# Fitting a nanobody to a HIT family protein

A surface that mixes charged, polar and nonpolar groups poses a problem of balance: a binder must cover the greasy patches without burying polar atoms that have no partner. The target here, a HIT family protein from the Terrabacteria group, presents such a surface, built mostly from loops. The binder is a nanobody. All structures and binding outcomes below are computed, not measured.

Target sequence: MCKQGRPDETEHGVRFFAGEVADAYLQRAKIQRGYSVVVWRGRHVAEPTELSPEEASQYWLEVLDAGRRIERAFEPVKLNYDLLGNSLPHLHTHVVPRYADDPKPGWPFPFPEDEPEPIDDDELRRDVQALRAPG

Starting nanobody: QVQLQESGGGLVQAGGSLRLSCAASGTTLSDYDNGWYRQAPGKEREFVATIDSDGGTYYADSVKGRFTISRDNAKNTVYLQMNSLKPEDTAVYYCAVYDLAGGPYIYWGQGTQVTVSS

A model of the two together, with the target as the first chain:
């Protein structure tokens, strides 16, 4: 039930990884190529400090697995891992690729104030296939 | 375009009850997480309650046991039943829709005033 409680596709993202404790979604909004969100699955957890050591280890390993898929598919110069939760306290991690033409070097990624238009559907499908490919 | 319309606010005596409603258009609430937030004068907007797409609920400690969030999928409406109200619950209450699988964007309603008199 917990693993099946999240859909493969939503209006905002497409799942490319369903782990033991988390799901990773490539974002439809044209914010940054490869931008993804890893979402804790199961009971409500607001802070990562609420996780048992086993849960925390597995969650982080799954965030890293999503990161390795993103590195392989998009070849960024760096990944950022933003674990915030200021507005919504359910545990999730933004994985934000950074490229050579960075819009604000040395600073957190400057997310647009309003949600941008989605990426092209053909591009989305190619990106999802690359993220799902075996490593 | 997602639009959220809150209703059901008003003036109530301490110890009383109110039920807030949030009717949505331009989205299907059961596909997303739905929440209630509140903002008292001079304070930051704070989380009150959420109901996820599977119907799981989560509450802020300050309202746990007194407030109940629920959703009527047929009416595309989320509710907040507020019991045992205290003056500290006085605030503008906002409906919110967000996708945990999505980016950092939250869709907000216009808000409804709840005033709890002592």
């Amino acid at each position: 039930m917990c693993k099946q409680g999240r859909p493969d596709e939503t209006e905002h993202g497409v799942r490319f990884f369903a782990g033991e404790v988390a799901d990773a979604y490539l974002q439809r909004a044209k914010i940054q190529r490869g931008y993804s969100v890893v979402v804790w699955r199961g009971r409500h957890v607001a802070e990562p400090t609420e996780l048992s050591p086993e849960e925390a280890s597995q969650y982080w390993l799954e965030v890293l697995d999503a990161g390795r898929r993103i590195e392989r598919a998009f070849e960024p110069v760096k990944l950022n891992y933003d674990l915030l939760g200021n507005s919504l306290p359910h545990l999730h991690t933004h994985v934000v690729p950074r490229y050579a033409d960075d819009p604000k070097p040395g600073w957190p990624f400057p997310f647009p104030e309003d949600e941008p238009e989605p990426i092209d559907d053909d591009e989305l499908r190619r990106d999802v296939q690359a993220l799902r490919a075996p490593g | 375009q997602v639009q959220l319309q809150e209703s059901g606010g008003g003036l109530v005596q301490a110890g009383g009850s109110l039920r807030l409603s949030c009717a949505a258009s331009g989205t299907t609430l059961s596909d997303y997480d739905n929440g209630w937030y509140r903002q008292a004068p001079g304070k930051e907007r704070e989380f009150v309650a959420t109901i996820d797409s599977d119907g799981g609920t989560y509450y802020a400690d300050s309202v746990k046991g007194r407030f109940t969030i629920s959703r009527d999928n047929a009416k595309n409406t989320v509710y907040l039943q507020m019991n045992s109200l205290k003056p500290e619950d006085t605030a503008v209450y906002y409906c919110a829709v967000y996708d945990l699988a999505g980016g950092p964007y939250i869709y907000w309603g216009q808000g409804t005033q709840v005033t709890v008199s002592s």

Numbering runs sequentially along each chain, not by an antibody scheme. At the start, the nanobody's CDR3 loop makes most of the contacts, while its framework residues Y37 and F47 meet target S87 and P89. Each step makes substitutions in the reference, the best design so far, and is compared with it.

## 1. Y105->L

With Y105->L in CDR3, the nanobody is predicted to bind more weakly. The tyrosine lies against target I31, D114, E115 and P116 and hydrogen-bonds to the backbone of P112. Leucine has neither its flat ring nor its hydroxyl, a likely reason why the variant cannot be placed reliably. The starting design remains the reference.

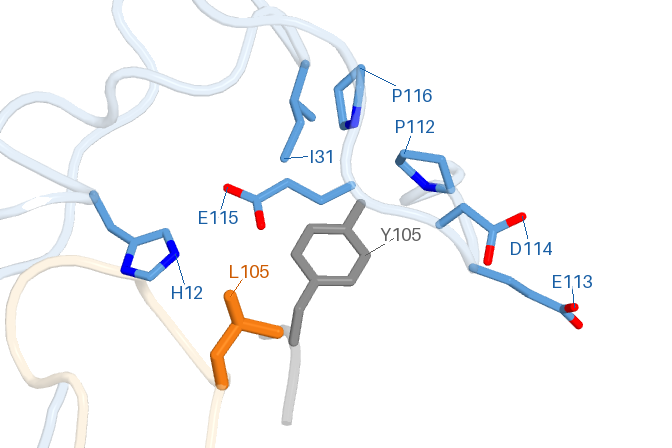
Y105->L near target I31 and P112 to P116, with the old side chain in gray, the new one in orange and target residues in blue. Each close-up shows one of several predicted models, with close polar atoms joined by dashes; the text counts only contacts that most of the models share.

## 2. D52->E and Y105->W

Combining D52->E in CDR2 with Y105->W in CDR3 has a positive predicted effect. Tryptophan keeps the tyrosine's contacts, including the backbone hydrogen bond, and also reaches target A29, F111 and P112. Binder E52 only grazes target R6, and binder Y32 loses a hydrogen bond to target E11. The broader ring is a plausible cause, though neither change is isolated. Both enter the reference.

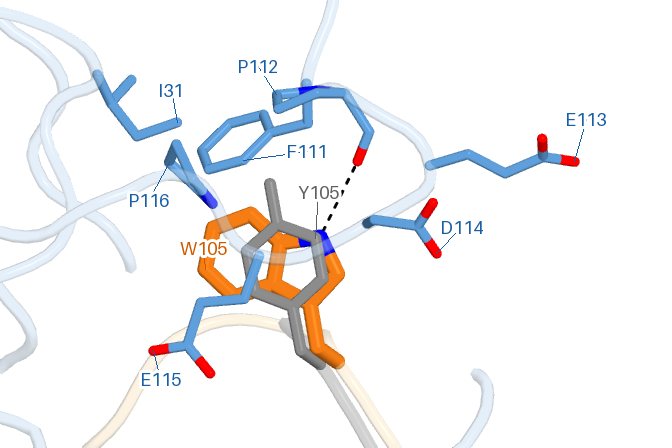
Y105->W beside target I31 and F111 to P116.

## 3. Y98->W and L100->G

After Y98->W and L100->G, both in CDR3, the modelled interface deteriorates. W98 adds target P89 to the existing contact with L88, but glycine gives up the leucine's packing against target P89 and H90. Lost packing and a floppier loop may outweigh the gains, which include new hydrogen bonds elsewhere. The reference stands.

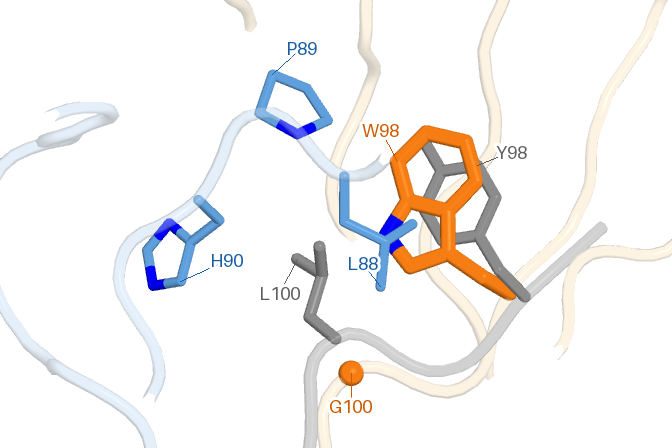
Y98->W and L100->G near target L88, P89 and H90.

## 4. Y58->W

The CDR2 substitution Y58->W is predicted to make the nanobody bind more tightly. The tyrosine rests against target H44 and H90; tryptophan retains both and adds C2 and P89. Histidine and proline rings suit an aromatic partner, and the larger face probably covers them better. W58 is kept, although binder Y107 loses its hydrogen bond to target E115.

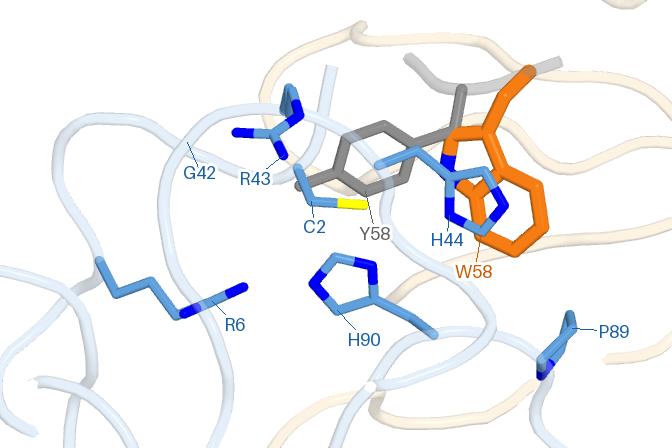
Y58->W among target C2, H44, P89 and H90.

## 5. D99->F and I106->L

The CDR3 pair D99->F and I106->L is predicted to bind far worse. In the reference, D99 hydrogen-bonds to target T10 and H12, and I106 sits against target S87 and L88. Phenylalanine cannot supply those bonds, and leucine branches differently from isoleucine. Either change could explain why no dependable binding geometry emerges, and both are dropped.

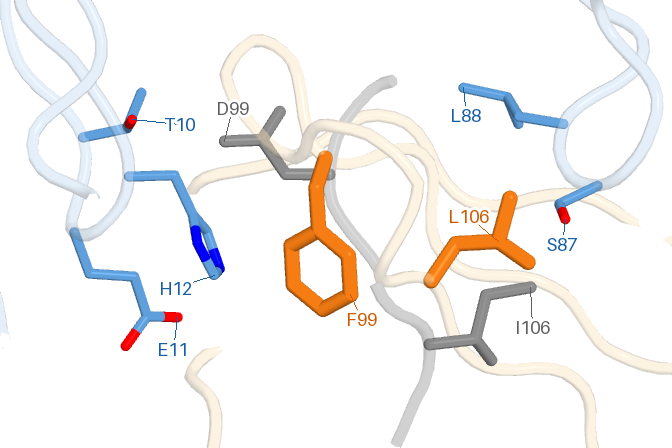
D99->F and I106->L with target T10, H12, S87 and L88.

## 6. A101->P and I106->F

With A101->P and I106->F in CDR3, the predicted effect is strongly negative. Proline preserves the alanine's contact with target Y25 and its backbone hydrogen bond to target Q27. Phenylalanine, despite its size, only skims target S87 and L88. A poor fit there or a constrained loop backbone may be responsible. Neither substitution is retained.

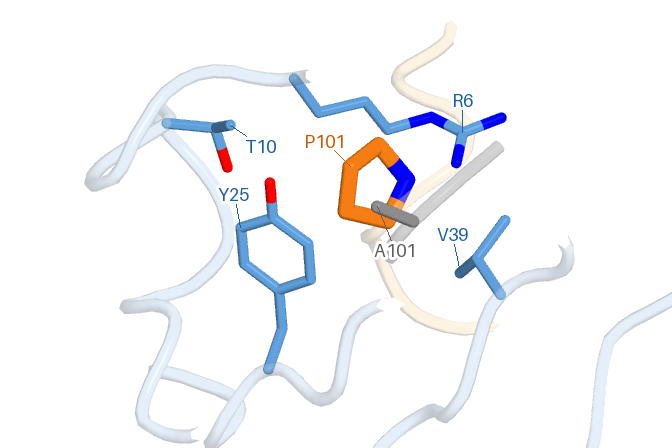
A101->P near target R6, T10, Y25 and V39.

## 7. L100->P and G102->D

Introducing L100->P and G102->D into CDR3 makes the modelled interface deteriorate sharply. Both original residues make only glancing contact, whereas P100 nestles against target V39, H90 and H92, and D102 hydrogen-bonds to target T10 and the H12 backbone. However, binder D99 loses its bond to T10, and binder W58 leaves target H90. The new contacts may come at the price of loop strain or two crowded carboxylates. The reference is unchanged.

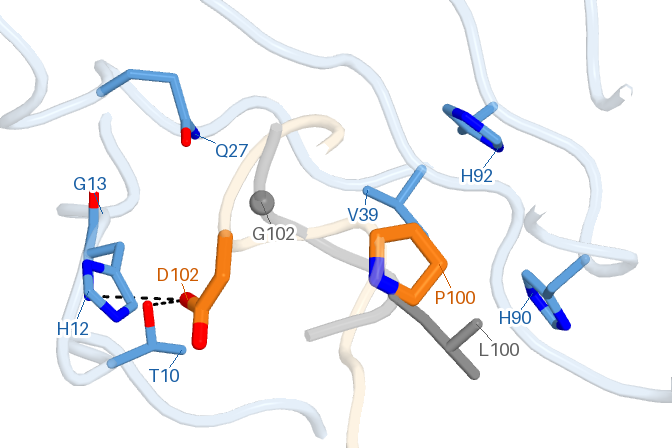
L100->P and G102->D among target T10, H12, V39, H90 and H92.

## 8. D54->N and W105->L

A nanobody carrying D54->N in CDR2 and W105->L in CDR3 is predicted to bind much more weakly. Asparagine removes a negative charge beside target K3, and leucine removes the ring that spans target A29, I31 and the F111 to P116 loop. The complex cannot be modelled with confidence, echoing step 1 and casting suspicion on the leucine. Both are discarded.

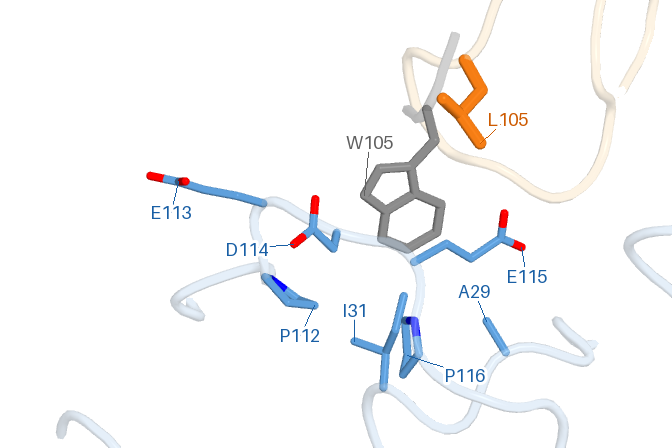
W105->L beside target A29, I31 and P112 to P116.

## 9. D99->T and I106->P

For D99->T and I106->P in CDR3, the predicted effect is heavily negative. Threonine is polar but shorter than aspartate and uncharged, so it may not reproduce the bonds to target T10 and H12. Proline restricts the backbone where isoleucine meets target S87 and L88. With no trustworthy structure, these remain conjectures. The reference stays.

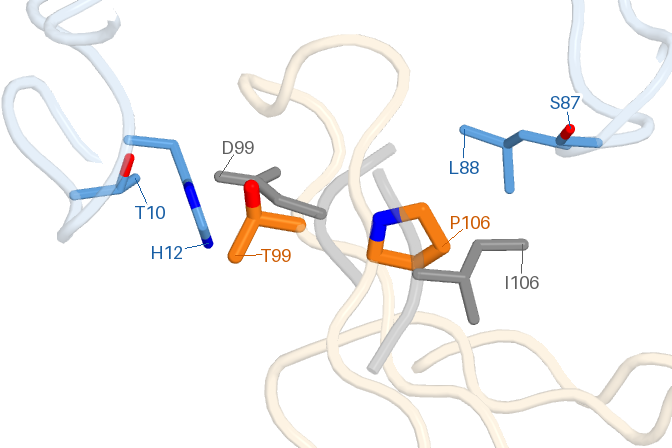
D99->T and I106->P near target T10, H12, S87 and L88.

## 10. E52->D and W105->F

Pairing E52->D in CDR2 with W105->F in CDR3 gives a design predicted to bind far worse. The shorter acid loses contact with target C2. Phenylalanine still meets target I31 and D114 to P116, but loses A29, F111 and the backbone hydrogen bonds to P112 and E113. This suggests that position 105 needs a hydrogen-bond donor as well as a ring, although position 52 may contribute. Neither is adopted.

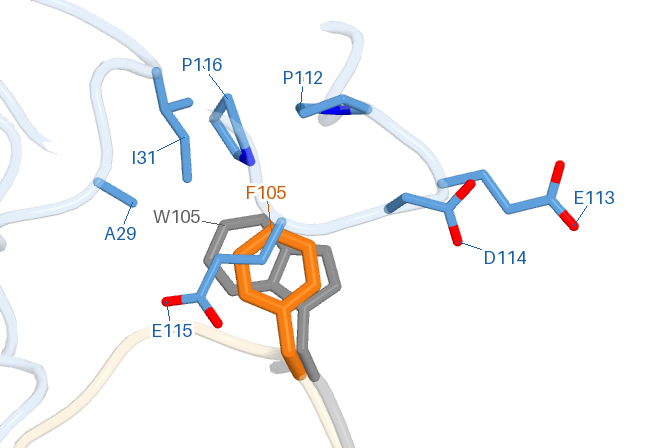
W105->F with target A29, I31 and P112 to P116.

## 11. I106->T

The modelled interface deteriorates with I106->T in CDR3. Threonine branches like isoleucine but is smaller and more polar, and its contact with target S87 and L88 becomes marginal. As the only substitution here, it points to the value of nonpolar bulk beside L88. Isoleucine stays.

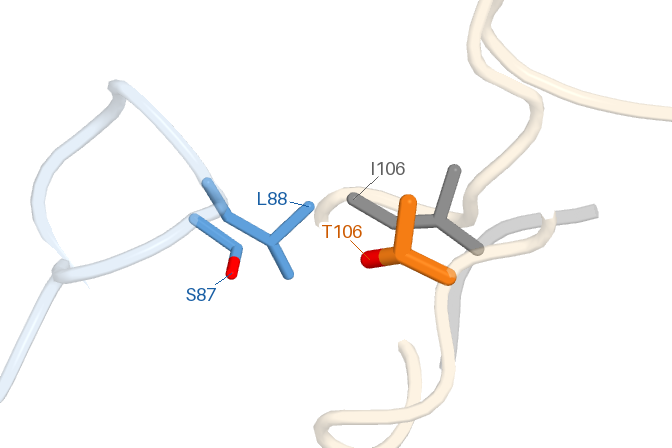
I106->T next to target S87 and L88.

## 12. E52->I and P104->Q

With E52->I in CDR2 and P104->Q in CDR3, the nanobody is predicted to bind much more weakly. Position 52 loses target C2, and position 104 exchanges target F111 for H94. The nanobody shifts on the target: its Y37 loses the bond to the S87 backbone, and its F47 and W58 leave P89. Proline may help hold CDR3 in register, but the two effects cannot be separated. Both are rejected.

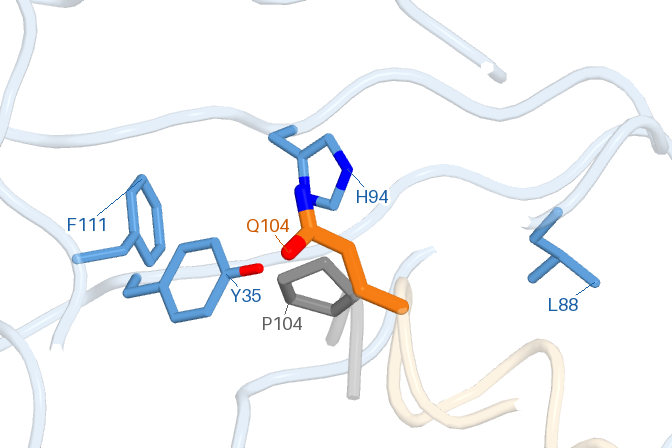
P104->Q near target Y35, L88, H94 and F111.

## 13. Y32->N and Y107->V

Making Y32->N in CDR1 and Y107->V in CDR3 yields a design predicted to bind better. Asparagine largely gives up the tyrosine's contact with target E11 and H12, neither residue at 107 engages the target consistently, and binder D99 loses its hydrogen bond to H12. The contacts do not explain the gain. Both substitutions join the reference.

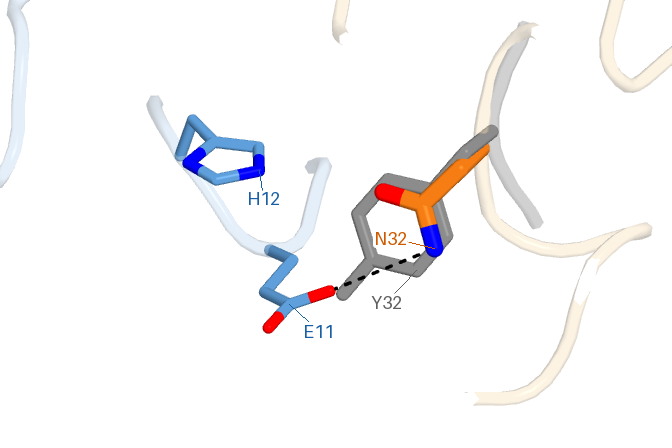
Y32->N beside target E11 and H12.

## 14. S53->R and G56->Y

The modelled interface improves with S53->R and G56->Y in CDR2. Serine hardly reaches the target and glycine makes no steady contact. Arginine now lies along target P7 and T10, while tyrosine hydrogen-bonds to the backbone of target H44. Either or both may help by widening the interface, even though binder D31 now sits near the like-charged target E11. Both are carried forward.

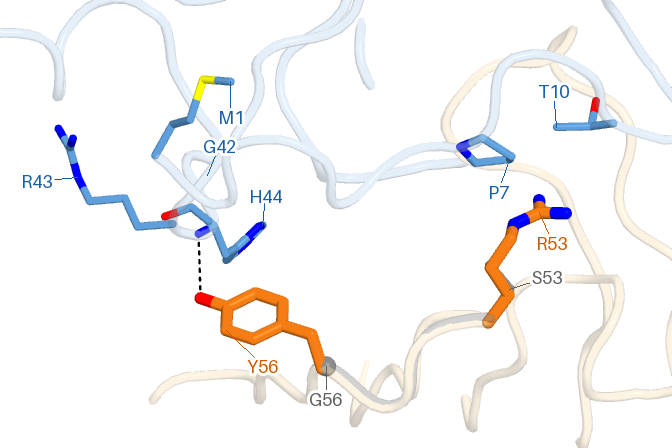
S53->R and G56->Y with target P7, T10 and G42 to H44.

## 15. I106->K

The predicted effect of I106->K in CDR3 is negative. Lysine forms a hydrogen bond to target S87 but abandons the isoleucine's packing against S87 and L88. As with threonine, a polar group seems a poor substitute for that fit, even though binder D31 is no longer close to target E11. The reference keeps I106.

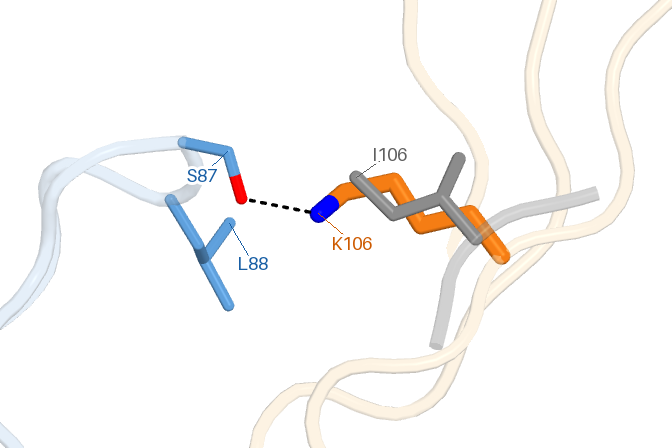
I106->K at target S87 and L88.

## 16. Y98->R and D99->I

The CDR3 substitutions Y98->R and D99->I give a nanobody predicted to bind far worse. Arginine puts a charge where a ring meets target L88, and isoleucine cannot replace the aspartate's hydrogen bond to target T10. Either mismatch could account for the lack of a credible bound structure. Neither is kept.

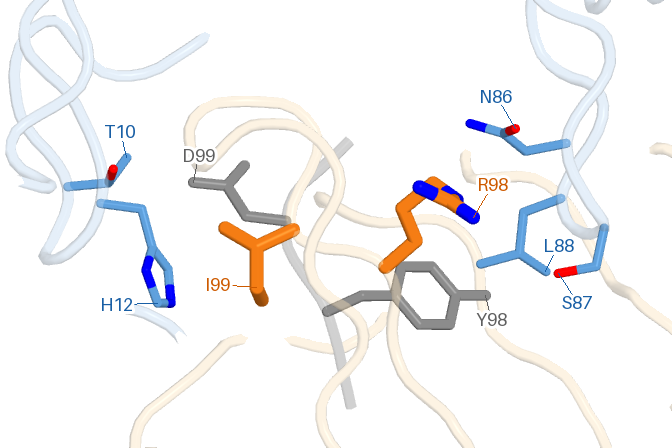
Y98->R and D99->I near target T10, H12, S87 and L88.

## The resulting design

The best design comes from step 14 and carries Y32->N, D52->E, S53->R, G56->Y, Y58->W, Y105->W and Y107->V. Its interface is modelled with confidence, and it is predicted to bind far better than the starting nanobody.

Final nanobody: QVQLQESGGGLVQAGGSLRLSCAASGTTLSDNDNGWYRQAPGKEREFVATIERDGYTWYADSVKGRFTISRDNAKNTVYLQMNSLKPEDTAVYYCAVYDLAGGPWIVWGQGTQVTVSS

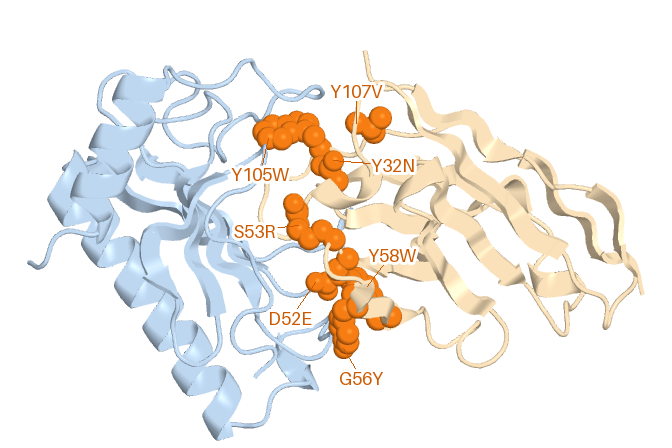
The final complex, with the target in pale blue, the binder in pale orange and the side chains that differ from the start as orange spheres.

## What this target wants from a binder

The predictions favor two broad aromatic faces. At binder position 105, tryptophan covers target A29, I31 and the F111 to P116 loop while donating a hydrogen bond to the backbone. At position 58, another tryptophan covers target H44, P89 and H90.

Between them, the favored design sets binder I106 and Y98 against target L88, P104 against target F111, and D99 against target T10 and H12. The small binder residues A101 and G103 offer backbone hydrogen bonds to target Q27, while framework Y37 and F47 hold target S87 and P89. Longer CDR2 side chains, R53 and Y56, are favored as a pair.

The predictions argue most directly against leucine at 105 and polar residues at 106. They also discourage phenylalanine at 105, replacing D99 or P104, and adding prolines to CDR3, although those changes appear only alongside others. Extra contacts alone are a poor guide, since several variants gain some and are still predicted to bind worse.